The target is a bacterial DUF4242 domain-containing protein, or possibly one domain of it: MTEARRYEVYLPLKYNDGRNIEPEKFEQTTEELLGKFTGLTMMQRRAETALHGLWKHAGQLYKDEIILYIVYNYETDDANLFFTEYKEILKERFAQIEIFIIAIPIEVF

The starting design is a 91-residue minibinder: ESKLFKLKKLAIKIFDSKNPKKIRKALEIFKEEFESKGIEAFPDIVKSVEAAKSEREKYRLLIIILSIAEYLEDSLEEIIEELKEIVEENN

Predicted complex (target, then binder):
Amino acid sequence: MTEARRYEVYLPLKYNDGRNIEPEKFEQTTEELLGKFTGLTMMQRRAETALHGLWKHAGQLYKDEIILYIVYNYETDDANLFFTEYKEILKERFAQIEIFIIAIPIEVF
Amino acid sequence: ESKLFKLKKLAIKIFDSKNPKKIRKALEIFKEEFESKGIEAFPDIVKSVEAAKSEREKYRLLIIILSIAEYLEDSLEEIIEELKEIVEENN
């Protein structure tokens, strides 16, 4: 049994003014993470159907708002320092005051 | 109606109230439950939502928080009851 960490990086699909973020910025992010880690998964995150309906009543733009990068780190040292520093790069790249990243403990059997 | 859907509905109602005290109380509940499961967030969820300057940013963060809440399935009933109490508060 080996302890590992799953990192989830939440990125916006649109700038705060509603313009779509250039695909090249996501491509750059993908290449950087693939160069650093071997276990990369990317998924486009939409509001769930039920949640999407609730947002529609508020008149807000809610589908295709978030893209999620999932990174698995199986090495002895966790990647917290890397992601703490990388978050600052992503804040500038994606023009965000904050970029949200979580670390989830997992066990590998 | 699933417990996860009920939780999301209550959280959205609290955010739609625009009441900063109610929103903070709800965020503290999520933060405590994430920490109890060993989930580390960068940056802190309460500080992040309170620092957001637009409604778009706040709701984007709420979507993220509710996505993470899917990992809390065994705690959902407790969270639901706490959120119901926040909804019914007078302040």

The site spans the target's strands, including Tyr10, Ile66 and Ile102, and neighbouring loops and helices bearing Asn16, Leu51, Trp55 and Phe100. The binder meets it mainly with a short strand and its fourth helix. All structures and outcomes here come from computation, and no affinity has been measured. Each round makes substitutions in the incumbent, the best binder so far, and is judged against it.

## Round 1

Q: Are glutamate 40 to aspartate, arginine 60 to valine and leucine 66 to arginine likely to hurt the interaction?

A: Yes, predicted binding is far worse, so the incumbent stays. In the incumbent, Glu40 forms a salt bridge with target Arg5, Leu66 rests on target Leu51, and Arg60 hydrogen-bonds to target Asn16 and Gln96. Valine cannot make those side-chain bonds, but the variant has no reliable modelled pose, and no single substitution can be blamed.

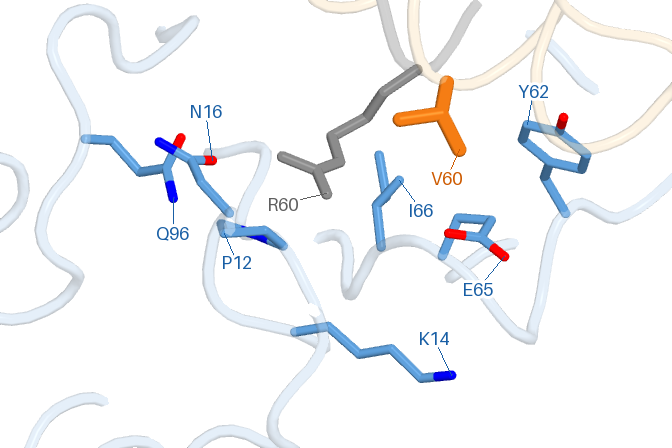
Arginine 60 to valine near target Pro12, Asn16 and Gln96, with the old side chain gray, the new one orange and target residues blue. The close-ups each come from a single predicted structure, whose polar contacts are dashed; some don't hold up in repeat predictions, and the text doesn't count them.

## Round 2

Q: Would I regret ordering isoleucine 39 to valine with arginine 60 to leucine?

A: Probably; computed binding falls sharply, and the pair is dropped. Again no dependable pose emerges. Valine shortens a side chain lying against target Ile102 and Ile104, while leucine lacks arginine's hydrogen-bonding tip. Position 60, shared with round 1, is the natural suspect.

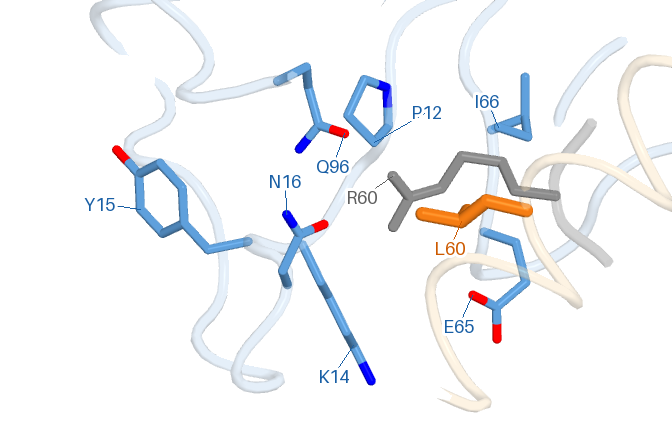
Arginine 60 to leucine beside target Pro12, Asn16 and Gln96.

## Round 3

Q: Does the variant with phenylalanine 5 to glutamate, isoleucine 63 to methionine and tyrosine 71 to lysine lose affinity?

A: No, predicted affinity is about preserved, and the incumbent stands. On the first helix, Phe5 only grazes the target and Glu5 makes no lasting contact. Met63 keeps target Trp55 and adds Leu51. Lys71 trades hydrogen bonds to target Arg6 and Glu8 for a Glu8 salt bridge, perhaps offset by repulsion from Arg6.

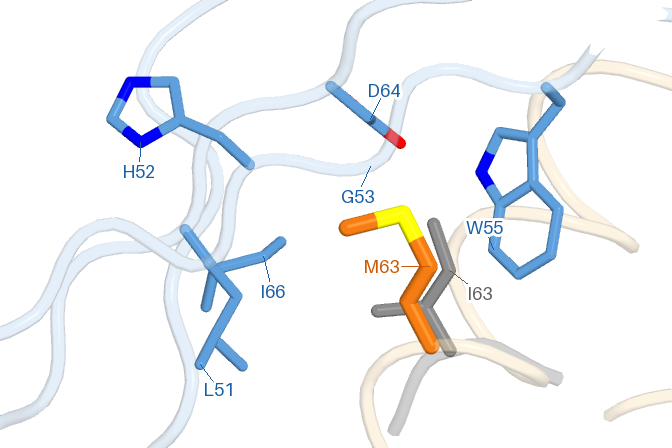
Isoleucine 63 to methionine near target Leu51 and Trp55.

## Round 4

Q: Will glutamate 57 to phenylalanine, tyrosine 59 to lysine and isoleucine 64 to valine make binding worse?

A: Yes, much worse in the prediction, so none is kept. All lie on the fourth helix, where Glu57 hydrogen-bonds to target Asn16, Tyr59 leans on target Trp55, and Ile64 sits against target Tyr10, Ile66 and Phe100. Losing a hydrogen bond, a ring or some nonpolar bulk could each matter; the pose is too uncertain to say which.

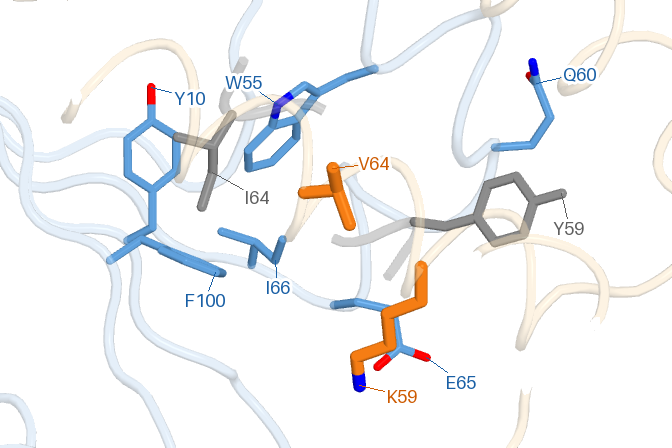
Tyrosine 59 to lysine and isoleucine 64 to valine, with target Trp55, Tyr10, Ile66 and Phe100.

## Round 5

Q: Would phenylalanine 42 to serine and serine 67 to methionine be worth keeping?

A: Yes, modelled binding improves, and this becomes the incumbent. On the binder's strand, Ser42 replaces the ring's packing with a hydrogen bond to target Lys87, retaining the backbone bond to Ile101. Met67 gives up a hydrogen bond to target Arg45 but packs against it, Tyr10 and Ile66, plausibly filling space that serine leaves empty. Either could supply the gain, which comes despite binder Glu40 losing its bond to target Asn80.

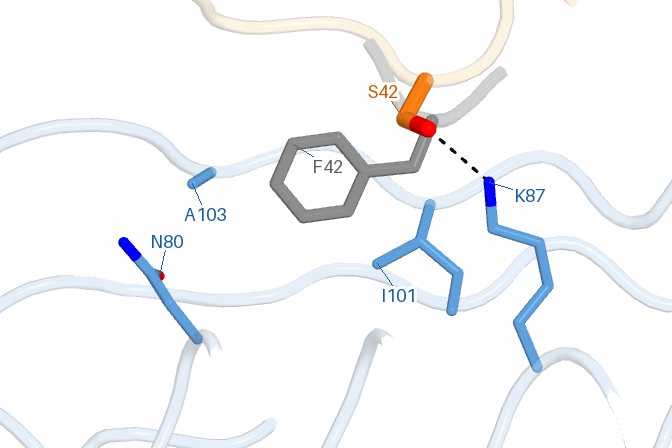
Phenylalanine 42 to serine near target Asn80, Lys87 and Ile101.

## Round 6

Q: Could you tell me whether glutamate 40 to isoleucine is likely to hurt?

A: No, the predicted interaction stays about the same, as does the incumbent. The salt bridge to target Arg5 disappears, while the backbone hydrogen bond to target Ala103 survives. This suggests the salt bridge is dispensable, and the strand pairing tolerates a quite different side chain.

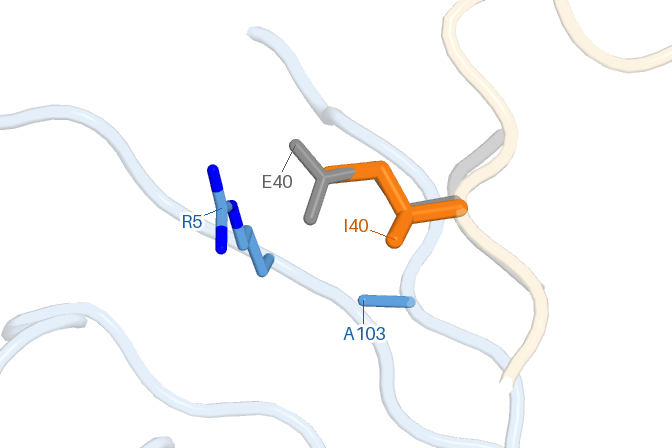
Glutamate 40 to isoleucine beside target Arg5 and Ala103.

## Round 7

Q: Is isoleucine 63 to glutamine something I'd regret ordering?

A: No, it improves predicted binding and joins the incumbent. This fourth-helix side chain moves from target Trp55 to Ala47, and binder Lys53 gains contact with target Ile97. A flexible polar group may suit the nearby target loops, though these contacts alone do not explain the gain.

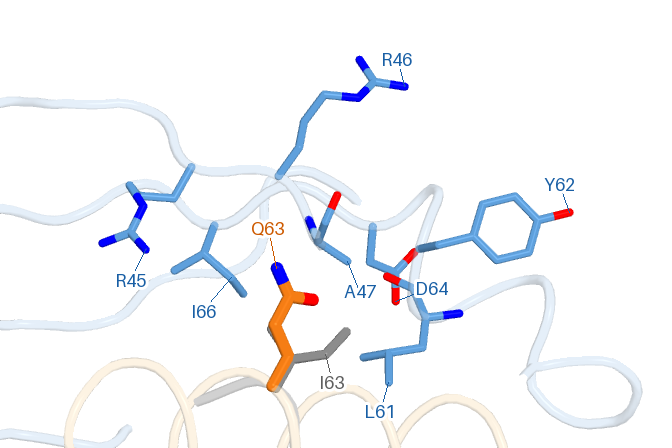
Isoleucine 63 to glutamine near target Ala47, Tyr62 and Asp64.

## Round 8

Q: Do proline 43 to threonine and tyrosine 71 to isoleucine cost affinity?

A: No, computed affinity holds roughly level, and neither is adopted. In the loop after the binder's strand, Thr43 keeps target Phe100 and adds a hydrogen bond to Glu98. Ile71 retains target Ile104 but loses the bonds to Arg6 and Glu8. Gains and losses may cancel, or both may be small.

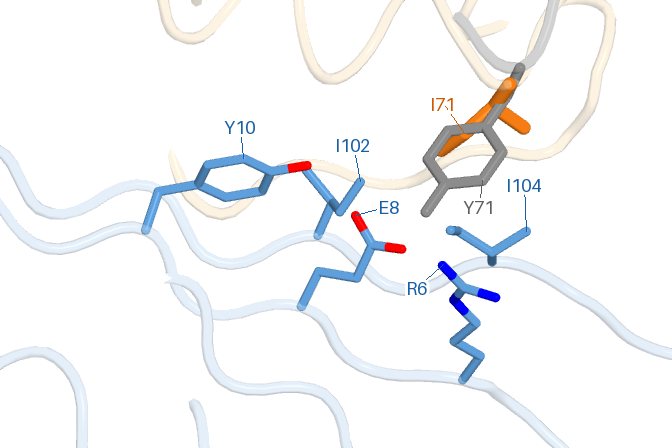
Tyrosine 71 to isoleucine near target Arg6, Glu8 and Ile104.

## Round 9

Q: Is the variant with isoleucine 12 to valine and glutamine 63 to tyrosine going to bind worse?

A: Yes, it is predicted to, so the incumbent remains. On the first helix, the shorter Val12 keeps target Trp55 but loses Leu51 and Leu54. Tyr63 holds target Ala47, adds Trp55 and hydrogen-bonds to the Tyr62 backbone. Extra contacts at one position do not guarantee a better design, although the two effects cannot be separated.

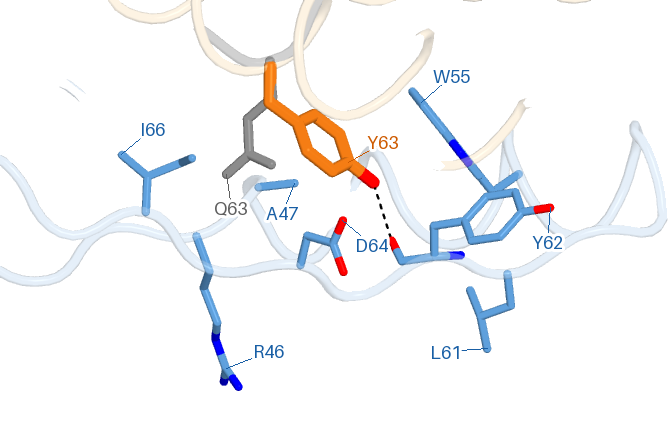
Glutamine 63 to tyrosine among target Ala47, Trp55 and Tyr62.

## Round 10

Q: If lysine 8 to arginine, isoleucine 64 to phenylalanine and isoleucine 68 to asparagine were adopted, would they be worth keeping?

A: No, expected binding declines steeply, and they are discarded. Arg8 lacks lysine's salt bridge to target Glu48. Phe64 loses target Ile66, and Asn68 hydrogen-bonds to target Tyr10 instead of packing on it. A bulky ring and a polar amide may fit this largely nonpolar patch poorly, but neither is tested alone.

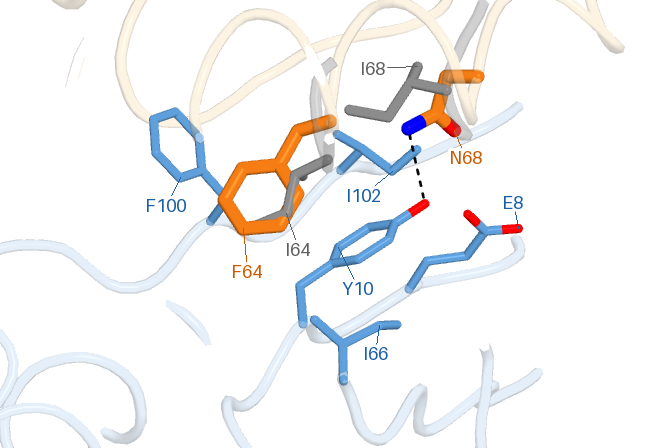
Isoleucine 64 to phenylalanine and isoleucine 68 to asparagine, with target Tyr10, Ile66, Phe100 and Ile102.

## Round 11

Q: Are alanine 41 to valine, leucine 61 to methionine and tyrosine 71 to lysine likely to hurt the interaction?

A: No, they are predicted to help, and all enter the incumbent. Val41 packs against target Ile102, which alanine only brushes. Met61 contacts target Phe100, as leucine does. Lys71 forms a salt bridge with target Glu8 and lies along Ile102 and Ile104, though close to the like-charged Arg6. Better coverage of Ile102 is a plausible cause, but Lys71 also appears in the neutral round 3, and the credit remains shared.

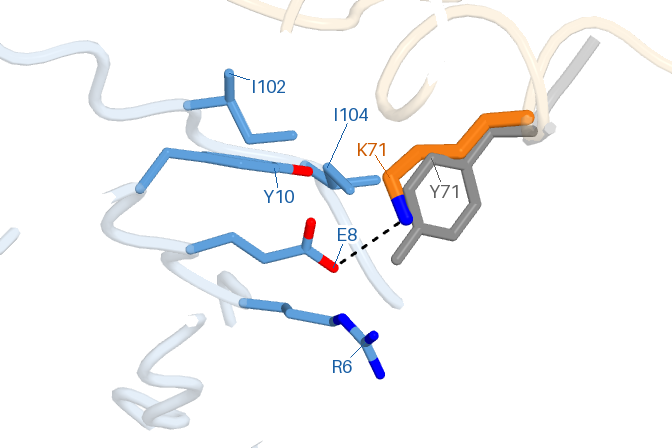
Tyrosine 71 to lysine among target Arg6, Glu8, Ile102 and Ile104.

## Round 12

Q: Would I regret isoleucine 12 to methionine, alanine 52 to leucine and glutamine 63 to histidine?

A: Not really; modelled binding is about unchanged, and the incumbent stays. Met12 lets go of target Leu51 and Trp55, while Leu52 reaches from a loop to target Ile97 and Glu98, perhaps compensating. Gln63 by now hydrogen-bonds to the backbone of target Asp64; His63 bonds to that of Tyr62 instead.

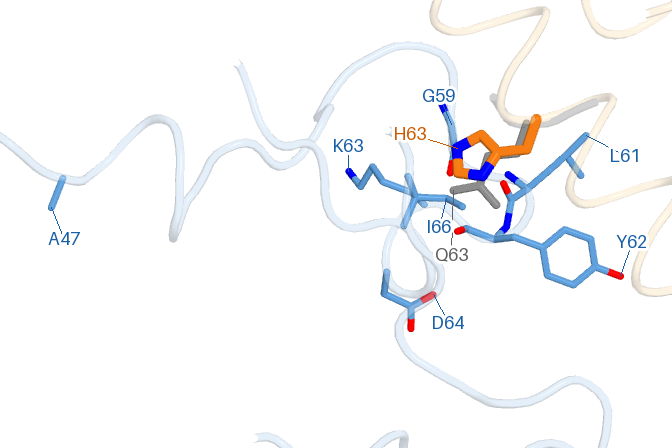
Glutamine 63 to histidine near target Tyr62 and Asp64.

## Round 13

Q: Does the variant with phenylalanine 5 to histidine, arginine 60 to isoleucine and glutamate 70 to arginine lose affinity?

A: Yes, a great deal of predicted affinity, and it is set aside. His5 leaves target Ala50 and Leu51, and Arg70 forfeits a salt bridge with target Arg45. Ile60 merely grazes target Ile66, whereas Arg60 hydrogen-bonds to Asn16, Gln96 and the Lys14 backbone and pairs with Asp64. That lost network probably matters, since every nonpolar replacement at 60 accompanies a large drop, albeit alongside other substitutions.

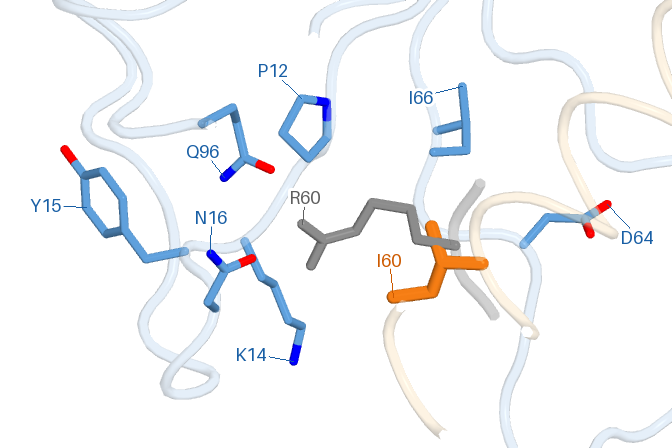
Arginine 60 to isoleucine among target Lys14, Asn16, Asp64 and Gln96.

## Round 14

Q: Is lysine 9 to glutamine going to make binding worse?

A: No, the two are predicted to bind about equally, so lysine stays. Both side chains reach from the first helix to target Leu54, suggesting that this contact needs their carbon stems rather than a charge.

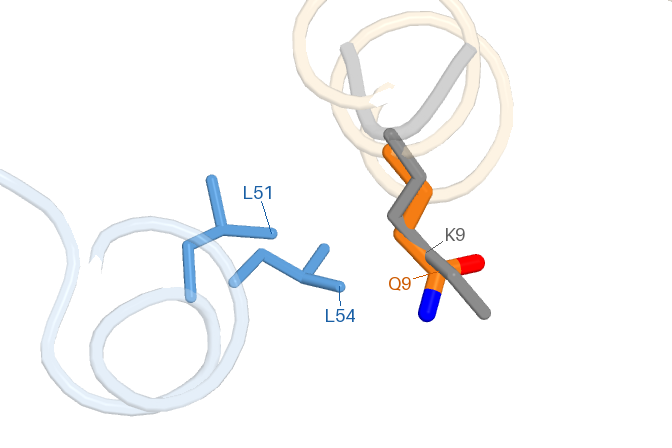
Lysine 9 to glutamine near target Leu51 and Leu54.

## Round 15

Q: Would arginine 56 to proline be worth keeping?

A: Not especially; computed binding barely changes, and arginine remains. The salt bridge with target Asp64 gives way to packing on target Tyr62. Proline often disrupts helices, but is probably tolerated here because it sits at the start of the fourth.

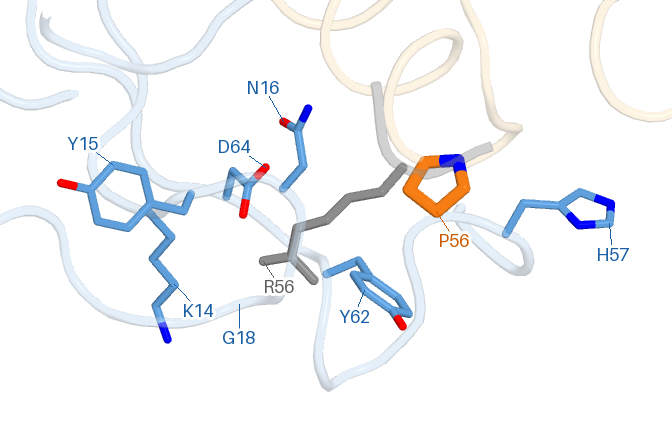
Arginine 56 to proline near target Tyr62 and Asp64.

## Round 16

Q: Could aspartate 16 to tyrosine with tyrosine 59 to valine hurt the interaction?

A: Probably not; predicted binding is similar, and the incumbent is retained. Asp16 hardly meets the target, while Tyr16 packs on its His57 and Ala58. Val59 keeps target Trp55 and adds Gln60. The contacts do not explain why this added packing brings no gain.

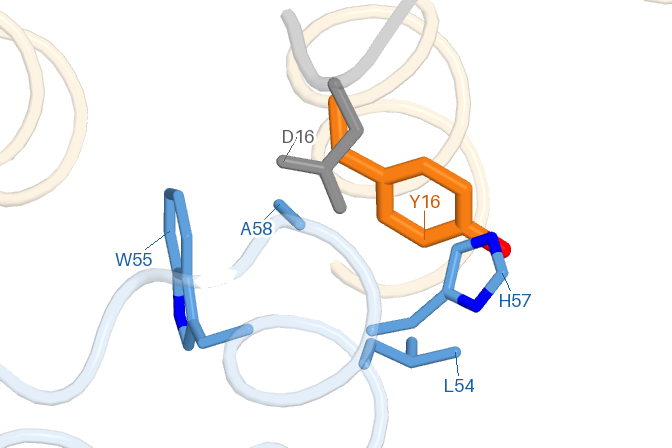
Aspartate 16 to tyrosine near target Trp55, His57 and Ala58.

## What this target wants

The best design is the incumbent from round 11: ESKLFKLKKLAIKIFDSKNPKKIRKALEIFKEEFESKGIEVSPDIVKSVEAAKSEREKYRMLQIILMIAEKLEDSLEEIIEELKEIVEENN

It carries Val41, Ser42, Met61, Gln63, Met67 and Lys71. Its modelled interface is confident, and its predicted binding is far better than the starting design's.

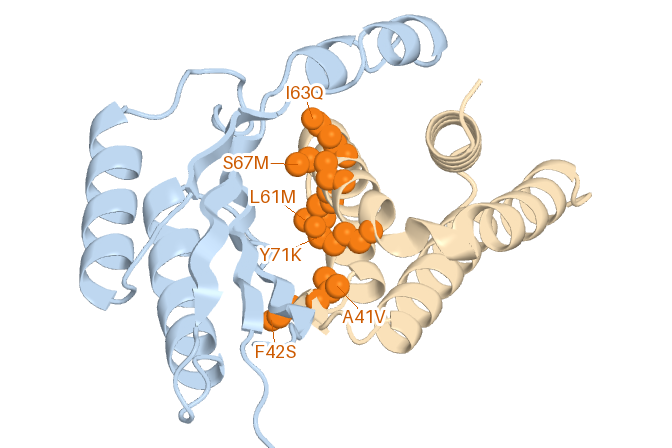
The final complex, with the target pale blue, the binder pale orange and side chains that differ from the start as orange spheres.

The predictions favor a binder strand whose backbone at 40 and 42 pairs with target Ala103 and Ile101, beside a helix covering target Tyr10, Ile66, Phe100 and Ile102. That patch appears to suit nonpolar side chains: valine at 41, methionine at 61 and 67, and isoleucine at 64 and 68. Around it, they favor arginine at binder position 60 for its polar network, glutamine at 63, the only gain isolated to one substitution, and a small polar serine at 42. Lysine at 71 is one workable option.

Binder positions 9, 40 and 56 tolerate the single substitutions tried. The changes to avoid, judging from combined substitutions, are a nonpolar residue at 60, a smaller or bulkier one at 64, a polar one at 68, and valine at 12 together with tyrosine at 63.